Scientist: The target is a bacterial 2-isopropylmalate synthase LeuA allosteric (dimerisation) domain-containing protein.

Target sequence: MINLDIKNATEALNILRSKKDYIPPFEIIGQYRLIDTGDCPEATVILRAHGREMHEADTGVGPVDALAKVLKKSLKSIFPMINRVKLIDFKSRIFDSTTGTAAKVEVAIIFSNGKDVWRVTAFSENINRASFLALIDGFEYAILRSKSERPEGKKPAD

Starting minibinder: QSLEEKAEPYGRLLGMEQSDDSAAVVFRDENGTLRFMRADIDPDSPEDRERFFRAFERILFGQ

In silico complex, binder last:
């Protein structure tokens, strides 16, 4: 079976990342921070893109929403198409390890930019970390799908 | 000839992966849009490689 344009953006990203000359459009610096005390969770991230460092915080109705909003807030001034990117579905399930004590969580997120729909997946022992990894893939794929990723005035080889 | 070697002359291949029972490519089409193609094939089978390359070639040349 040949699957053209299947909605598996994480698979495409992993192929690109396996190339030694791949340069991601943005990189997370350090760890995300999440304060989730039962009310409006707050997320903080630091990322670098196109020679700029963004240090942002935002709140959401839940931890995944806060993580999505802070990533979007950090990226939108550098990559304007991010403004159109929305999460349209979120699913998680627990993998049970019959031989180990740690369960893994799989997160799947469906994104849209109004024209395209794509799916990302990630795994972790922590649902918030799995969600964050999937969100990174979702926004990374959104940026890469367009023809040009560089802001005006950047040089590729300096 | 490998799938990567057959695809290289077209210049729009961004990445390729092969496993025991599949092959996948990431590329930009003629409009510059990022595309992804995966097939359940035996990459060591000449017939399967040709089928995969023909599908890839149709996308590159708009057939």
């Amino acid at each position: 079976m040949i699957n053209l344009d299947i909605k598996n953006a994480t698979e495409a990203l992993n192929i690109l990342r396996s190339k030694k000359d791949y340069i991601p459009p943005f990189e997370i610096i350090g760890q995300y921070r999440l304060i989730d005390t039962g009310d409006c969770p707050e997320a903080t991230v630091i990322l670098r893109a196109h020679g700029r460092e963004m240090h942002e915080a935002d709140t959401g109705v839940g931890p995944v929403d806060a993580l999505a909003k802070v990533l979007k807030k950090s990226l939108k001034s550098i990559f304007p198409m991010i403004n159109r990117v929305k999460l349209i579905d979120f699913k998680s399930r627990i993998f049970d390890s019959t031989t180990g004590t740690a369960a893994k969580v799989e997160v799947a997120i469906i994104f849209s930019n109004g024209k395209d729909v794509w799916r990302v997946t990630a795994f972790s022992e922590n649902i918030n970390r799995a969600s964050f990894l999937a969100l990174i893939d979702g926004f990374e794929y959104a940026i890469l799908r367009s023809k040009s990723e560089r802001p005006e005035g950047k040089k590729p080889a300096d | 000839q490998s799938l990567e070697e057959k695809a290289e002359p077209y210049g729009r291949l961004l990445g390729m992966e092969q496993s025991d029972d599949s092959a996948a490519v990431v590329f930009r089409d003629e409009n510059g849009t990022l595309r992804f193609m995966r097939a359940d094939i035996d990459p060591d089978s000449p017939e399967d490689r040709e089928r995969f390359f023909r599908a890839f070639e149709r996308i590159l040349f708009g057939q």

Colleague: All structures and effects here are computed predictions, and real binding may differ.

Scientist: What happens to the binder with E17->R, N31->D, R35->Q and F53->L?

Colleague: The variant is expected to be a stronger binder and becomes the parent. The starting design cannot be placed reliably on the target, but this one can. R17, in the binder's first strand, lies against target I15 and hydrogen-bonds to the backbone of target N14. Binder D31 and Q35 only graze target K147 and R145, respectively, and L53 makes no lasting contact. No single change can take the credit.

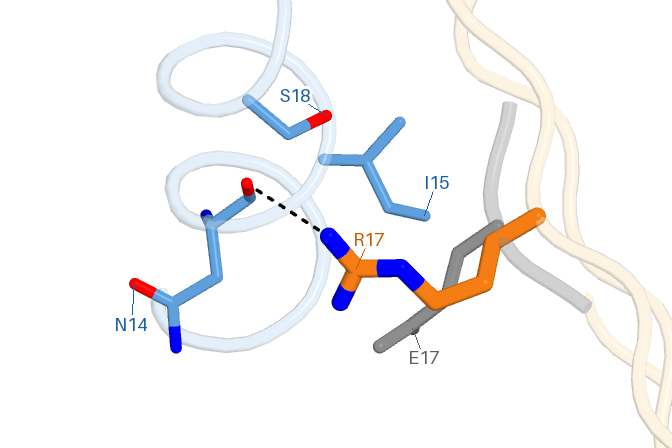
E17->R near target N14, I15 and S18, with the old binder overlaid on the new pose, the old side chain gray, the new one orange and target residues blue. Dashes in these pictures mark polar contacts in a single prediction; the text goes by what most predictions agree on, which may be fewer bonds.

Scientist: And P9->Q, G11->P and R51->A?

Colleague: Predicted binding is about the same, so the parent stays. The binder shifts on the target, but these positions, in its first helix, first strand and second helix, make no consistent contact before or after.

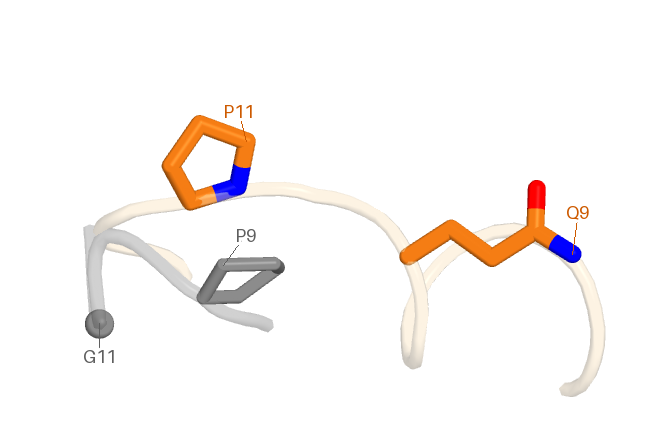
P9->Q and G11->P, with no target residue close enough to draw.

Scientist: What about R38->E alone?

Colleague: That is predicted to impair binding. R38, in the binder's third strand, rests against target E11 and forms a salt bridge with it. Glutamate would turn that attraction into repulsion, which probably explains why the variant has no dependable placement.

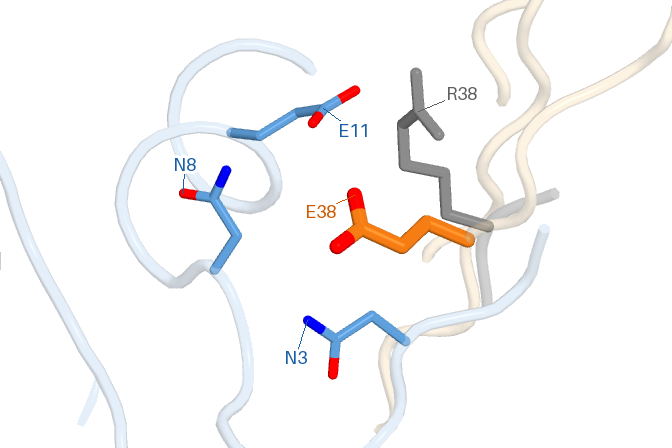
R38->E with target N3, N8 and E11.

Scientist: Suppose we combine Y10->I, T33->E, Q35->E and G62->W.

Colleague: Predicted binding is much weaker, and the docking becomes uncertain. In the parent, binder Y10 lies against target P156, T33 and Q35 skim target R145, and G62 has no regular partner. Two glutamates near an arginine might look attractive, but they do not rescue this combination.

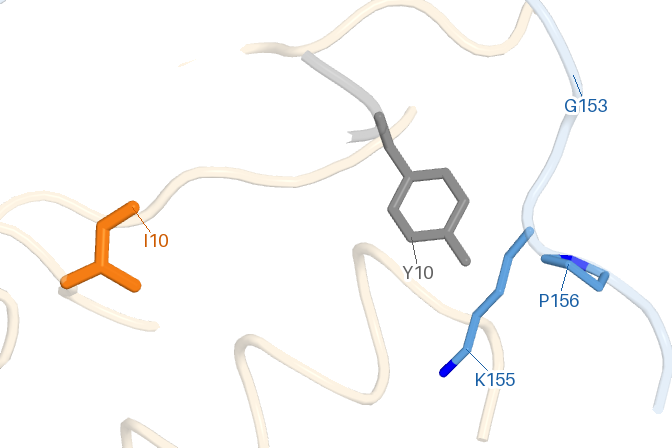
Y10->I with target G153, K155 and P156, overlaid on the parent's pose.

Scientist: How do Y10->V, L34->V and R38->S fare?

Colleague: They are expected to reduce affinity sharply, leaving no clear binding arrangement. Binder L34, in the third strand, nestles against target Y141 and L144 while its backbone hydrogen-bonds to target R145. Valine may be too short for that patch, but the variant also gives up binder R38's salt bridge and the ring of Y10, so the cause is unresolved.

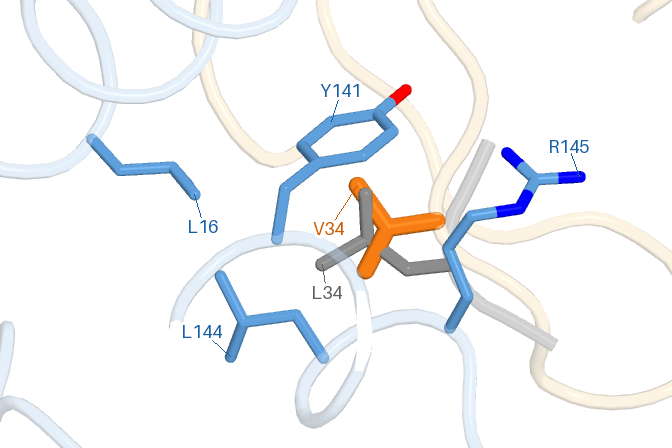
L34->V with target L16, Y141, L144 and R145.

Scientist: What do L14->E, E30->I and L60->H do?

Colleague: This variant is expected to be a far stronger binder, and it becomes the parent. Binder L14, in the first strand, touches target L16, whereas E14 forms a salt bridge and a backbone hydrogen bond with target K19. The binder repositions, bringing its F36 against target D5 and I6 and its M37 against target L4. Positions 30 and 60 make no sustained contact either way, which suggests, without isolating it, that E14 matters most.

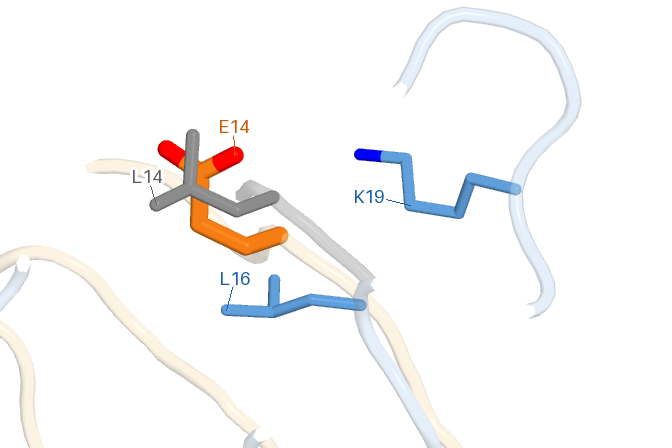
L14->E with target L16 and K19.

Scientist: What if only E14->L is made, restoring the leucine?

Colleague: Predicted binding is much weaker. The leucine returns to target L16, and both links to target K19 disappear. Binder F36 also loses target N8, and binder M37 loses target L4 and I6. This isolates the glutamate's importance: its charge pair seems to hold the binder where the third strand can fit well.

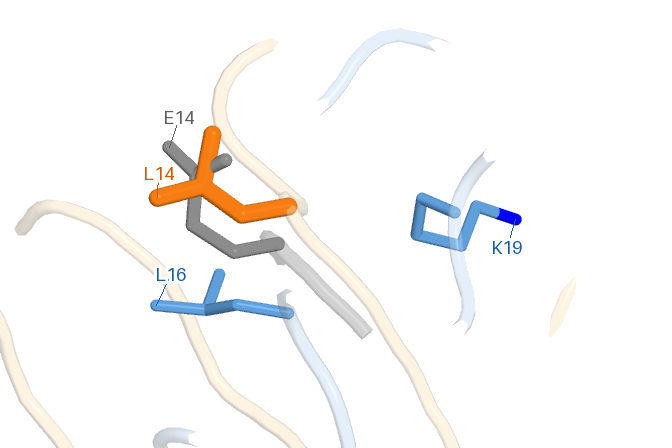
E14->L with target L16 and K19.

Scientist: Take E14->Q, D31->W and T33->W.

Colleague: Together they are predicted to impair binding severely, and the binder's position becomes unclear. Glutamine has glutamate's shape but lacks the charge for a salt bridge with target K19. The tryptophans add bulk where binder D31 brushes target K147 and T33 leans on target R145. Either effect could contribute.

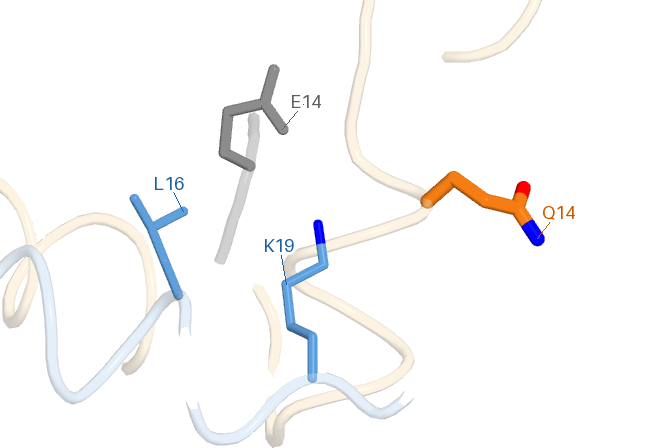
E14->Q with target L16 and K19, overlaid on the parent's pose.

Scientist: And V26->A, T33->K and R51->M?

Colleague: The variant is expected to be a much weaker binder, with no trustworthy docking. V26, in the binder's second strand, covers target A12, I15 and L16, and alanine would fill less of that hydrophobic patch. Lysine at 33 would put a positive charge by target R145, while methionine replaces an arginine touching target I2. Their effects cannot be separated.

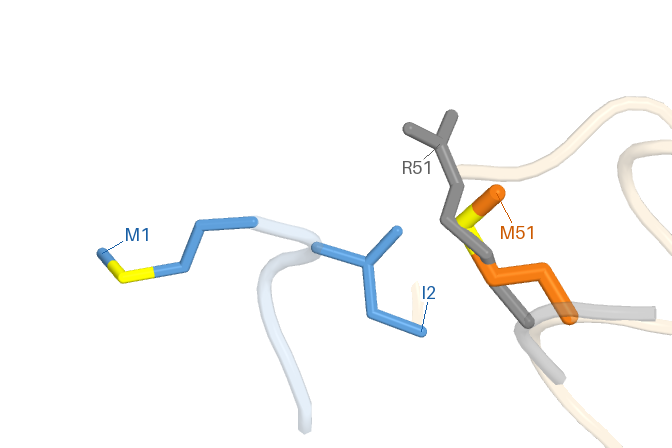
R51->M with target M1 and I2, overlaid on the parent's pose.

Scientist: What comes of E14->L, R38->D and I59->T?

Colleague: Affinity is expected to fall steeply, and no arrangement is convincing. In this parent, binder R38 forms salt bridges with target D5 and E11, plus a backbone-to-backbone hydrogen bond with D5. Aspartate would face two like charges. Threonine offers less hydrophobic surface where binder I59 meets target I6, and E14->L is already costly alone.

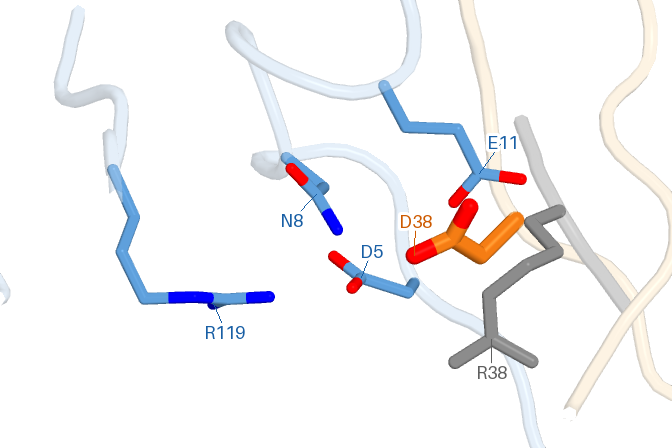
R38->D with target D5, N8, E11 and R119, overlaid on the parent's pose.

Scientist: How about R38->Y by itself?

Colleague: Predicted binding is far weaker, and the binder has no well-defined position. Tyrosine is large and can hydrogen-bond, but cannot form salt bridges with target D5 and E11. Since a neutral replacement fares poorly too, the site appears to need the positive charge itself.

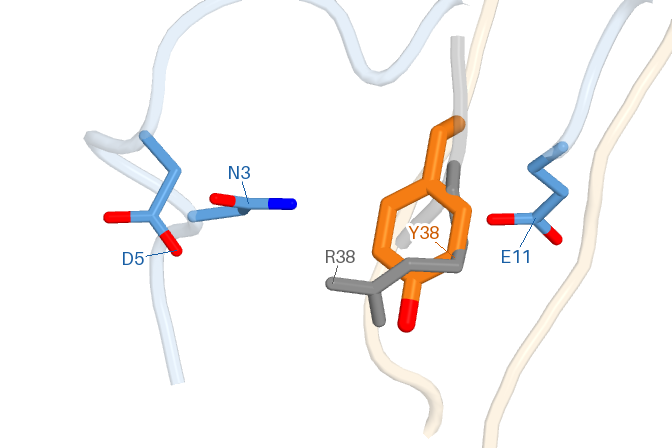
R38->Y with target N3, D5 and E11.

Scientist: Consider T33->Q, L34->Q and R38->H.

Colleague: That set is expected to reduce affinity greatly, again leaving the docking in doubt. Histidine is shorter than arginine and mostly uncharged at neutral pH, so it is probably a poor partner for target D5 and E11. The glutamines put a polar group against target Y141 and L144 and a longer side chain by target R145, and may share the blame.

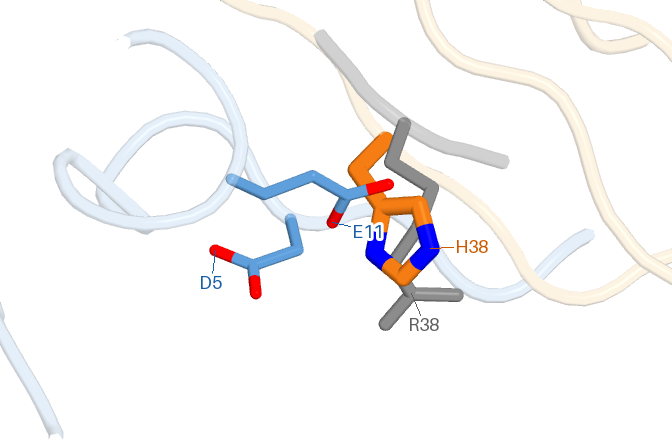
R38->H with target D5 and E11, overlaid on the parent's pose.

Scientist: What about E14->D, R28->I, T33->I and I41->V?

Colleague: Binding is predicted to be much weaker, without a reliable placement. Aspartate keeps the charge but may not reach target K19 as well. Binder R28, in the second strand, hydrogen-bonds to the backbone of target L144, which an isoleucine side chain cannot do. The other changes alter residues touching target R145 and I2, so no one cause is established.

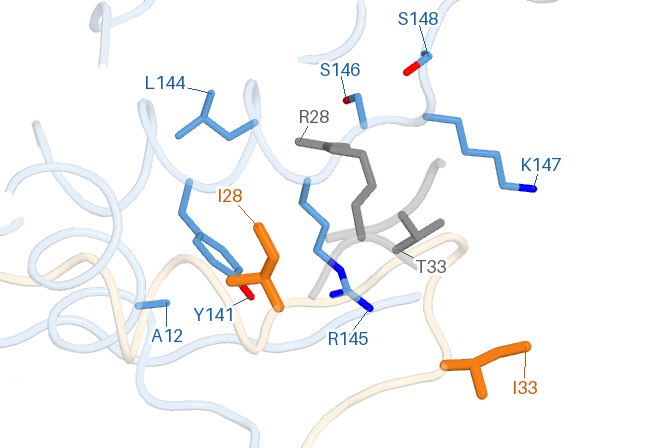
R28->I and T33->I with target A12, Y141 and L144 through S148, overlaid on the parent's pose.

Scientist: And E14->I, R28->I and R51->Y?

Colleague: These are predicted to impair binding heavily, and the complex becomes ill-defined. The isoleucines remove the side chains that pair with target K19 and the backbone of target L144, while tyrosine brings a rigid ring near target I2. The lost polar links are plausible causes, though not separately tested here.

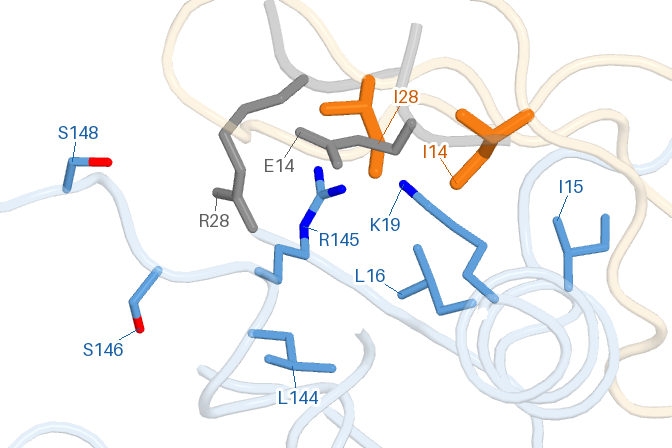
R28->I and E14->I with target residues including K19 and L144, overlaid on the parent's pose.

Scientist: What does R51->A do on its own?

Colleague: It is expected to enhance affinity, and this variant becomes the parent. Alanine still touches target I2, now joined by binder D48 and F52. Removing the long side chain may let the second helix settle around that isoleucine. Position 51 has no contact in the earlier variant containing this change, which may be why no gain shows there.

The gain comes despite some costs. Binder F36 loses target D5, M37 loses target I6, and D40 loses its backbone hydrogen bond with target N3. Binder R12 also comes near the like-charged target K19.

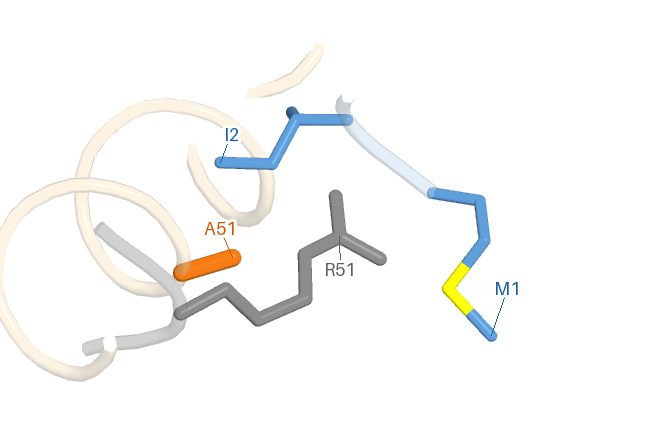
R51->A with target M1 and I2.

Scientist: How does V26->I compare?

Colleague: Predicted binding is weaker. Isoleucine meets the same target A12, I15 and L16, binder M37 regains target I6, and binder R12 moves away from target K19. Those contacts do not explain the decline, though the extra carbon may crowd a snug site.

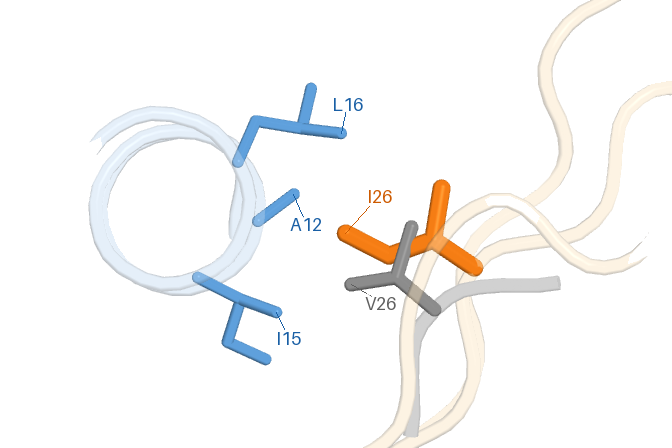
V26->I with target A12, I15 and L16.

Scientist: What happens with T33->I, D40->E and I41->M?

Colleague: The variant is expected to be a far weaker binder and cannot be placed with confidence. In the parent, T33 sits against target R145, D40 lightly touches target I2 and N3, and loop residue I41 has no persistent contact. Such modest contacts offer no clear explanation.

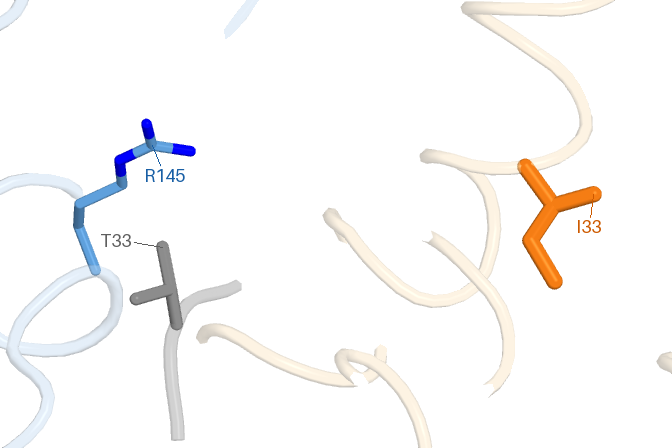
T33->I with target R145, overlaid on the parent's pose.

Scientist: And E14->D, D31->E, L34->M and I59->K?

Colleague: Affinity is expected to drop markedly, with the docking unresolved. The first three look conservative, but aspartate shortens the reach to target K19, and methionine reshapes the fit against target Y141 and L144. Binder D31 and I59 only graze target K147 and L4, respectively. The individual effects remain unknown.

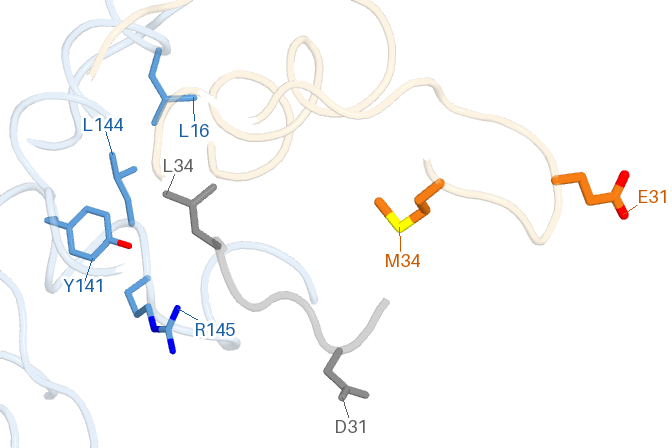
L34->M and D31->E with target L16, Y141, L144 and R145, overlaid on the parent's pose.

Scientist: Which design comes out best overall?

Colleague: The parent obtained with R51->A, which also carries L14->E, E17->R, E30->I, N31->D, R35->Q, F53->L and L60->H. It is expected to be a far stronger binder than the starting design, and its interface is modelled with confidence.

Final minibinder: QSLEEKAEPYGRLEGMRQSDDSAAVVFRDIDGTLQFMRADIDPDSPEDREAFLRAFERIHFGQ

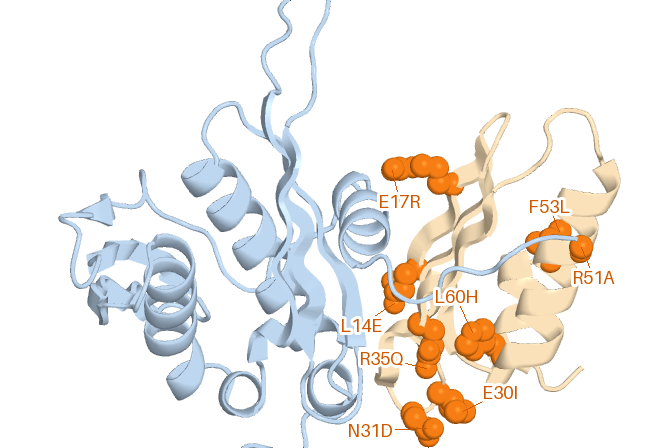
The whole final complex, with the target pale blue, the binder pale orange and side chains that differ from the start as orange spheres.

Scientist: So what does this target want from a binder?

Colleague: The predictions favor two charged anchors: glutamate at binder position 14 for target K19, and arginine at 38 for target E11, close to D5. At the hydrophobic sites, single changes favor valine over isoleucine at 26, against target A12, I15 and L16, and alanine over arginine at 51, where the second helix meets target I2.

Other contacts look worth keeping, though none is tested alone. Binder L34 covers target Y141 and L144, F36 lies among target I6, N8, E11 and A12, and M37 and F52 meet target L4. Binder R17 and R28 hydrogen-bond to the target backbone at N14 and L144, while binder T33 and Q35 engage target R145.

The predictions argue against acidic or neutral replacements at 38, a hydrophobic residue at 14, and extra bulk at 26. Even similar side chains deserve caution, since a matching charge or hydrophobic character does not guarantee the same fit.